The starting design is an antibody Fv that sits against a largely loop-built surface of cytidine deaminase from Bacillota. Every verdict on binding here comes from a prediction: structures and outcomes alike are computed, not measured.

Target: MDKWATLYKKAQKEYSPRDVTPFIYAHNVVSALEAEDGKIFTGFCIESCSGVCNLCAERVAALNMFVNSGQTQIKRIITFRDKAPTEKETSSMPCGACREFLMQLDIKNKHTEILVDYEKRKVTTLEQLIPNWWGLSR

Starting design: VH: QITLKESGPTLVKPTQTLTLTCTVSGFYLPKVNINWIRQPPGKALEWLGVIDDKGKGYYNAAFMSRLTITKDNSKNQVVLTMNNMDPVDTATYYCARSRPWKRERRLDYWGQGTLVTVSS VL: DIQMTQSPSSLSASVGDRVTITCKASQDIYRFLAWYQQKPGKAPKLLIYDASTRRTGVPDRFSGSGYGTDFTFTISSLQPEDIATYFCQQYYEYPFTFGQGTKLEIK

The two are predicted to dock like this:
């Protein structure tokens, strides 16, 4: 099983859309990432009634990695709802806040591979999704 | 605990206007859609319409001319108004929740329903 | 409007039997198909969504399959508490539409 298939299987196990509280809907978007050392960390979205409290699946996975291993570099990440990413559905790409957070977490994350299409194994990189990032000159 | 509860009159005369209220709790109404569905006795379910998370209504064309759905987020209430009632409109009326994203619009929670009889 | 044709309209089976209900859409609805259970005098309950995904808390004996226009709902080993009417429903596009239902009885 290749690395993308392994990440897909682990993220898929987190998919369980449900109301956690009257204010929180969770597990409707899932993510799995491979850290620099090859360890895998998962995450799921937390949708709050207050937008400032939202946590995207990618950021939860990255925080899981950072808290539990101290790592900040991500080799590759997959994010999806109920089905594997397809090129025709752009909803599998990280939102702007997630793109920014991953860049600020570690500048080497500009090289992070992001899965665009599961069947085709098509990838993009974070730098292609956030061109001219303001922090490169710092 | 997620709940939806329909309330309103159980008997309506022909030509009168039906007003039903769906009172919700256990979730944040502004982030979901609320659908109205009816079931005539012994017959299939009929989807009437929905009010989305942004307050926009979408209606089944068969009922569109006499149907309005509105909501009051501060009261956790969604209101169905149906004009010119006829005996064929006798049914159990349900409200049901769906998530707003197009691939999550299954009806995940339903109210208990309220029977509305239309007769002289 | 997308028409949902469900068969059979009624079904009688014994406890322990495998029960199969089919649902056909008049056009491609991909996987946006749900199955509901409605017991007498009660509101429908969502059992299966996305054609095959069991809702949390729904027993393993309930399953769904299909894609496109032809869908199947199965109870692998019928239990006495499964007496109900079962409906399919598409949520691919408005207006949402339902199958006419299958009334399931224990003989």

Binder residues carry H: or L: for the heavy or light chain, and target residues have no prefix. Numbering is sequential along each chain.

CDR-H3 supplies much of the interface. H:R97 and H:R99 form salt bridges with D19, H:W101 lies against R81, and H:R103 pairs with D82 and E89. In CDR-H1, H:Y28 makes a backbone hydrogen bond with P22 and rests on C49. On the light chain, L:R31 pairs with D82 but sits near the positive K83, while L:D50 lies close to the negative D82. Each mutant is built on the baseline, the best design so far, and compared with it.

## Mutant 1

What does H:W101→D do in CDR-H3?

Result: The mutant is predicted to bind more tightly and becomes the baseline. Where tryptophan leans on R81, aspartate forms a salt bridge, the likely source of the gain. Nearby, H:R103 trades its salt bridges for a hydrogen bond to S91 and comes close to the like-charged R81, while H:E104 gains a hydrogen bond to N28.

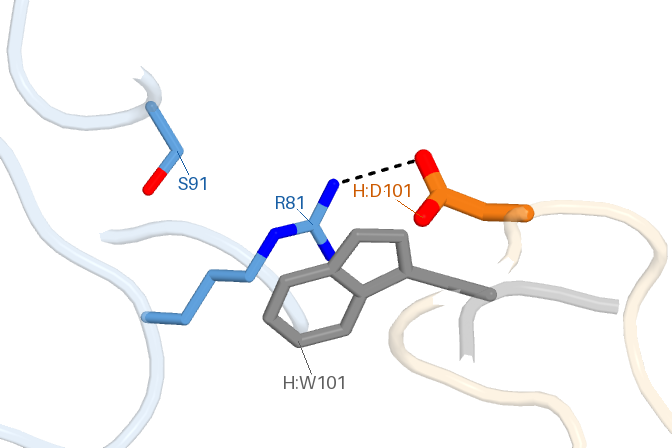
H:W101→D beside R81 and S91, with the old side chain gray, the new one orange and target residues blue. Here and below, any dashes link polar atoms that lie close in one sampled model; the text counts only contacts that most of the models share.

## Mutant 2

How do H:K31→T in CDR-H1 and L:S52→L in CDR-L2 fare together?

Result: The modelled interface deteriorates. Threonine keeps the contact with C49, but leucine cannot make serine's hydrogen bond to K83. That loss is the likelier cause, though neither mutation is tested alone.

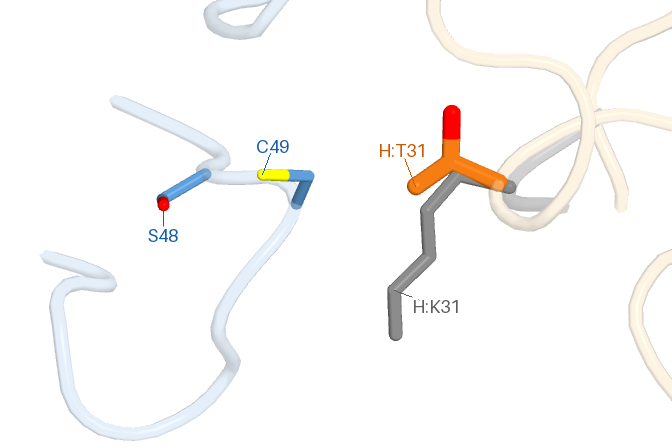
H:K31→T beside S48 and C49.

## Mutant 3

What about H:G26→V in CDR-H1 with the framework mutation L:Y49→V?

Result: This pair is predicted to bind more weakly. H:V26 makes fuller contact with P22, but H:Y28 loses its backbone bond there. The hydrogen bonds from L:Y49 to Y15 and L:T53 to D82 also disappear, so either mutation could be responsible.

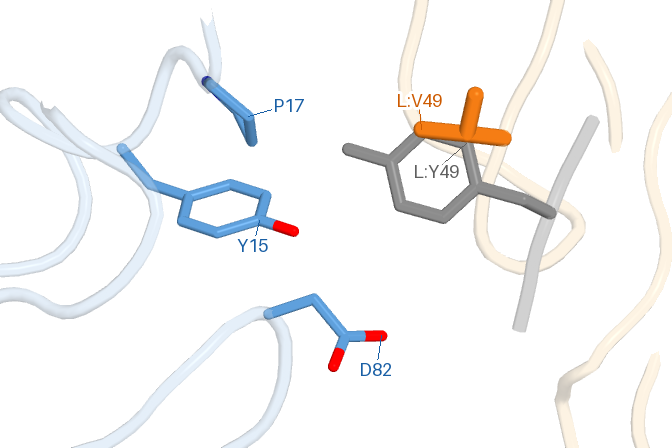
L:Y49→V with Y15, P17 and D82.

## Mutant 4

What follows from L:T53→R in CDR-L2?

Result: Predicted binding weakens. Threonine hydrogen-bonds to D82, whereas arginine bonds to that residue's backbone and lies against it and Y15. L:Y49 loses its own bond to Y15, suggesting that the long side chain disturbs its neighbour.

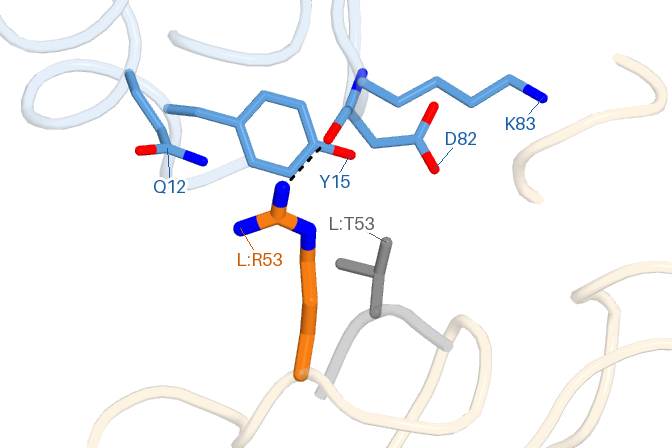
L:T53→R among Q12, Y15, D82 and K83.

## Mutant 5

What happens with two serines, H:D101→S and L:T53→S?

Result: The mutant is predicted to bind more weakly. L:S53 preserves the hydrogen bond to D82, while H:S101 has no lasting contact with the target. The missing salt bridge to R81 is the more plausible explanation.

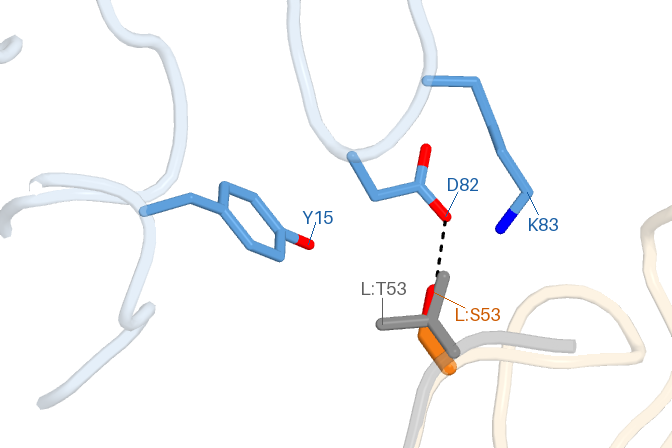
L:T53→S with Y15, D82 and K83.

## Mutant 6

How does the interface respond to a charge reversal in CDR-H3, H:E104→R?

Result: The modelled interface deteriorates sharply. In the baseline, the glutamate hydrogen-bonds to Y25 and N28 and pairs with R81, despite lying near E47. The mutant cannot be placed reliably on the target, so repulsion between the new arginine and R81 is only an inference.

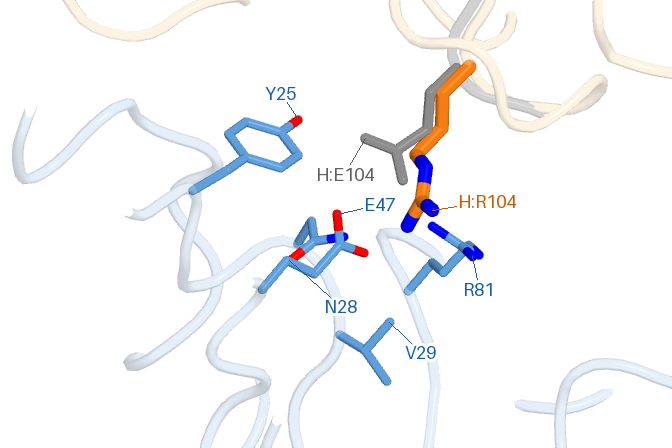
H:E104→R laid onto the baseline pose, with Y25, N28, E47 and R81.

## Mutant 7

And if H:E104→R comes with H:R106→Q in the same loop?

Result: Predicted binding is again far weaker, with no dependable pose. H:R106 only grazes P17 and Y25 in the baseline. Removing its positive charge apparently cannot make up for replacing the glutamate.

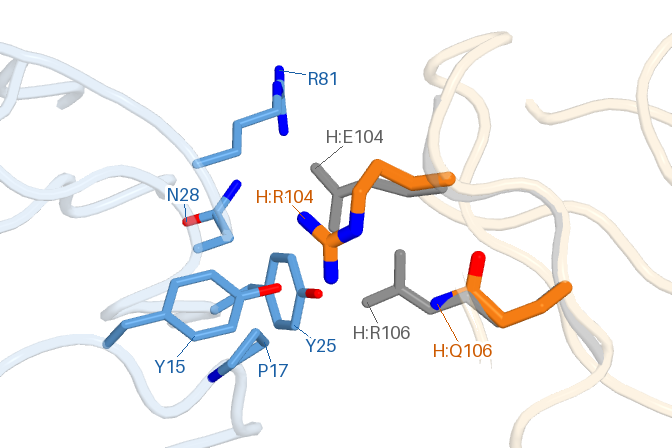
H:E104→R and H:R106→Q laid onto the baseline pose, with P17, Y25, N28 and R81.

## Mutant 8

What comes of pairing H:R99→V in CDR-H3 with L:T56→K in CDR-L2?

Result: The pair is predicted to bind much more weakly, and its placement is uncertain. In the baseline, H:R99 bridges to D19 and E47 and lies against Y25, while L:T56 hydrogen-bonds to S16. Losing the arginine's charge and reach probably matters more, but the effects are not separated.

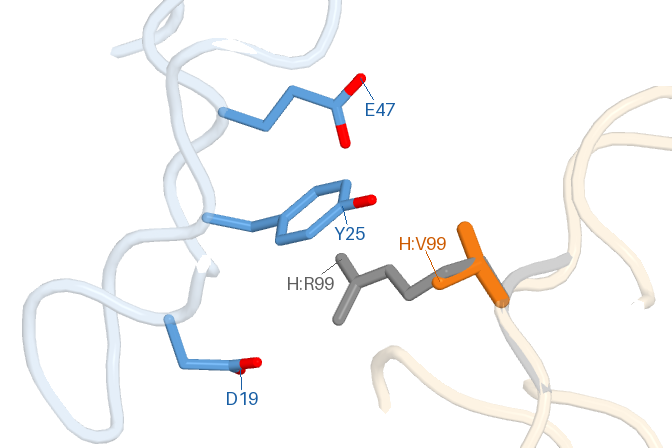
H:R99→V laid onto the baseline pose, with D19, Y25 and E47.

## Mutant 9

Where do H:F27→M in CDR-H1 and H:R103→Y in CDR-H3 take the design?

Result: The modelled interface improves, and both mutations join the baseline. Tyrosine keeps the contact with R81 without putting a positive charge beside it, although the bond to S91 goes. L:D50 also gains a salt bridge with K83. Methionine only brushes P22, so tyrosine seems the likelier contributor, though it is not tested alone.

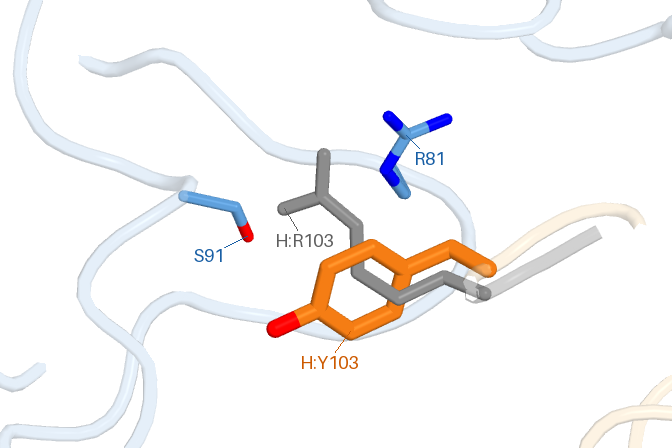
H:R103→Y beside R81 and S91.

## Mutant 10

What is the effect of H:Y103→A with L:Y49→F?

Result: Binding is predicted to weaken. Alanine still touches R81 but offers less surface, and phenylalanine meets Y15 without the hydroxyl needed to hydrogen-bond. The salt bridge from L:D50 to K83 also goes. Either mutation may contribute.

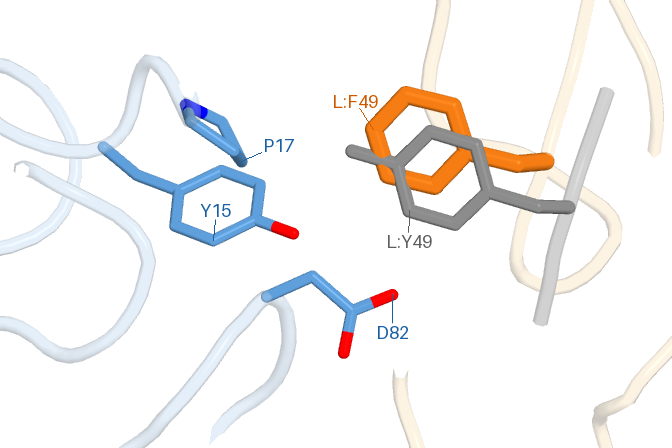
L:Y49→F with Y15, P17 and D82.

## Mutant 11

Does L:T53→I suit the surface around D82?

Result: The modelled interface deteriorates. Isoleucine stays against D82 but gives up threonine's hydrogen bonds to D82 and K83, and L:D50 loses its hold on K83. Together with mutant 4, this suggests a place for a small, polar side chain.

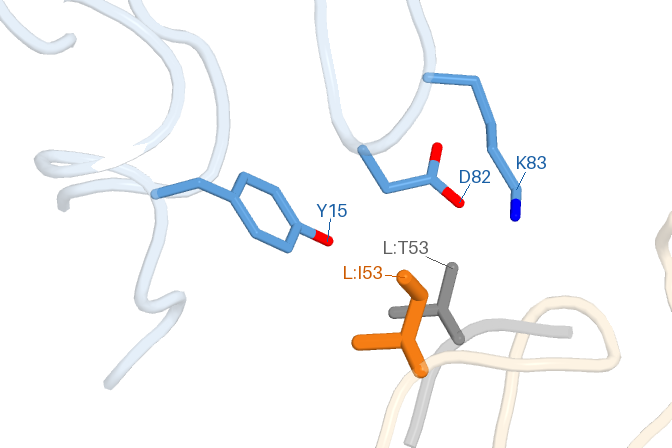
L:T53→I with Y15, D82 and K83.

## Mutant 12

How does L:R31→L in CDR-L1 fare?

Result: It is predicted to bind far more weakly, and no trustworthy pose emerges. The baseline arginine lies against K83 and pairs with E89. That salt bridge seems to be worth more than relief from the neighbouring positive charge.

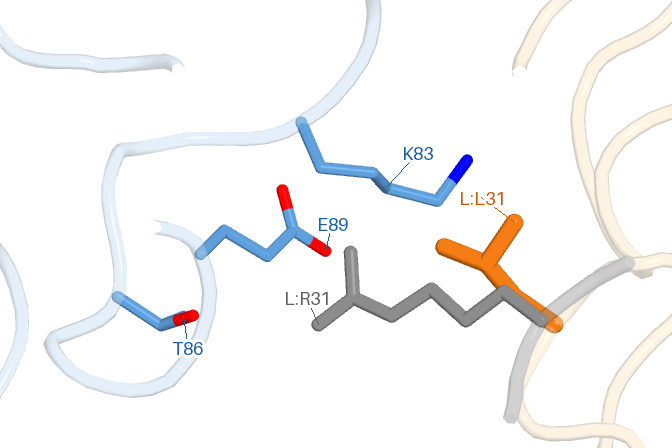
L:R31→L with K83, T86 and E89.

## Mutant 13

What if the polar L:R31→N is combined with H:D101→S?

Result: The modelled interface deteriorates greatly. Asparagine hydrogen-bonds to D82 and touches K83, but the salt bridge to E89 is gone, and serine scarcely reaches R81. The links from L:Y49 to Y15 and L:D50 to K83 vanish too. Neutral side chains appear to be poor substitutes, though each mutation's share is unknown.

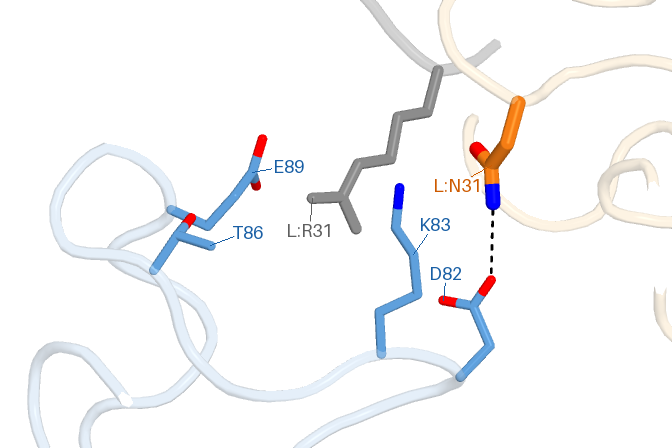
L:R31→N with D82, K83, T86 and E89.

## Mutant 14

What does swapping an acid for an amide, L:D50→N, do in CDR-L2?

Result: Predicted binding tightens, and the mutation is carried forward. Aspartate bonds to K83 but sits against the negative D82. Asparagine gives up the K83 links and hydrogen-bonds to D82 instead. Turning repulsion into attraction plausibly outweighs the losses, which include the bond from H:E104 to N28.

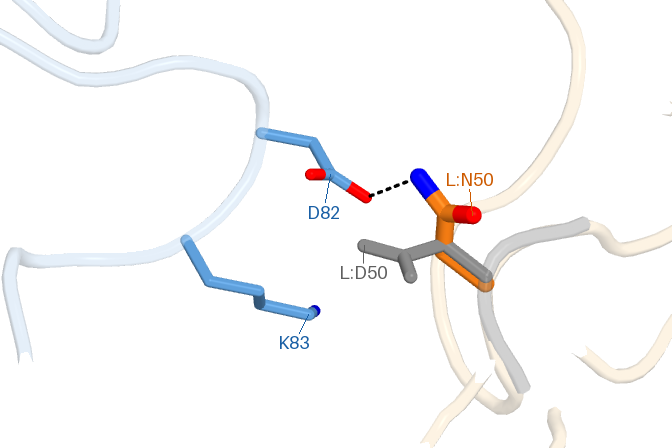
L:D50→N beside D82 and K83.

## Mutant 15

What happens with H:R97→Y at the base of CDR-H3?

Result: The mutant is predicted to bind much more weakly, with no reliable placement. Tyrosine cannot reproduce arginine's salt bridge with D19, which suggests that this pairing anchors the loop.

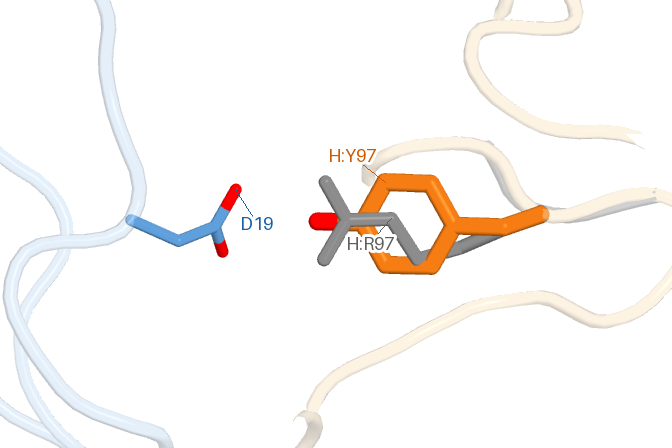
H:R97→Y laid onto the baseline pose, beside D19.

## Mutant 16

How do H:Y28→N and H:R97→W behave together?

Result: Predicted binding falls steeply, and the pose is unresolved. As in mutant 15, an aromatic ring replaces a charge facing D19, which may be explanation enough. Any added cost of taking H:Y28's ring away from F23 and C49 cannot be separated out.

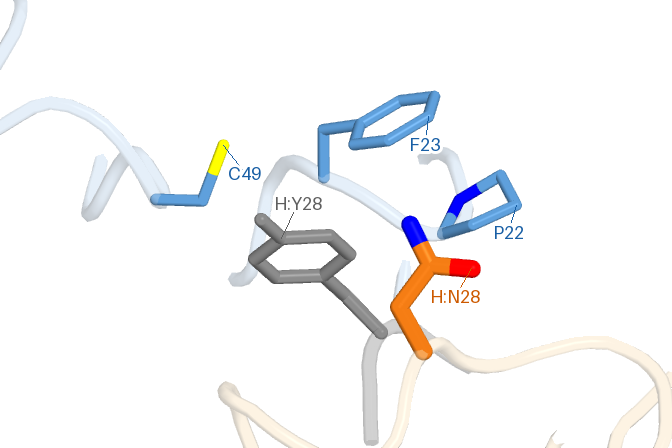
H:Y28→N laid onto the baseline pose, with P22, F23 and C49.

## Mutant 17

What does a larger ring, H:Y28→W, do on its own?

Result: Predicted binding is essentially unchanged, and the baseline keeps tyrosine. Tryptophan makes the same backbone bond with P22 and also rests on F23 and C49, so its extra bulk seems to add little.

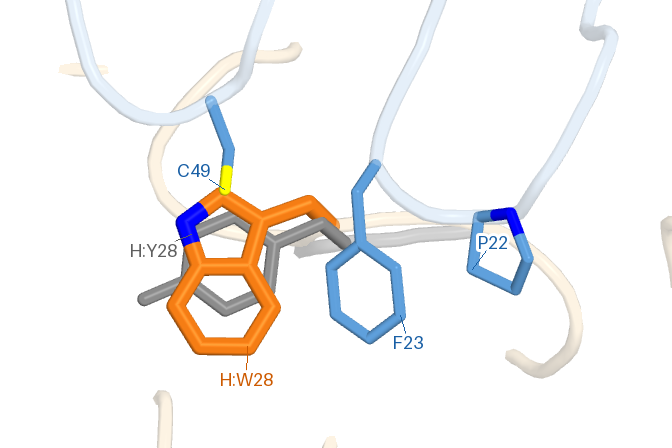
H:Y28→W with P22, F23 and C49.

## The best design

Mutant 14 ranks highest in the series. It carries H:F27→M, H:W101→D, H:R103→Y and L:D50→N, has a confidently modelled interface, and is predicted to bind far more tightly than the starting design.

Final design: VH: QITLKESGPTLVKPTQTLTLTCTVSGMYLPKVNINWIRQPPGKALEWLGVIDDKGKGYYNAAFMSRLTITKDNSKNQVVLTMNNMDPVDTATYYCARSRPDKYERRLDYWGQGTLVTVSS VL: DIQMTQSPSSLSASVGDRVTITCKASQDIYRFLAWYQQKPGKAPKLLIYNASTRRTGVPDRFSGSGYGTDFTFTISSLQPEDIATYFCQQYYEYPFTFGQGTKLEIK

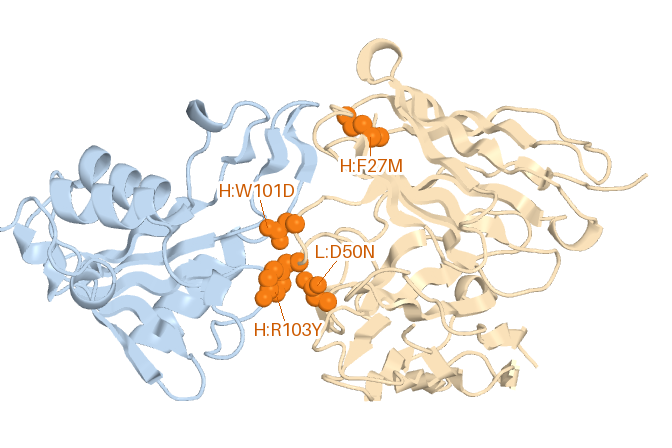
The final complex, with the target pale blue, the binder pale orange and side chains that differ from the start as orange spheres.

## What this target wants

Above all, the predictions favor matching charges patch by patch. Arginines at H:97 and H:99 face D19, and another at L:31 reaches D82 and E89. R81 is best met by acids at H:101 and H:104, probably helped by a neutral aromatic at H:103.

Around Y15, D82 and K83, the predictions favor uncharged hydrogen-bonding groups: asparagine at L:50, threonine at L:53 and, judging only from paired mutations, tyrosine at L:49 and serine at L:52. At H:28, either tyrosine or tryptophan covers F23 and C49.

The things to avoid are an acid pressed against D82, extra positive charge beside R81, and long or greasy side chains at L:53. Existing salt bridges deserve particular care: every large predicted loss involves replacing H:R97, H:R99, H:E104 or L:R31.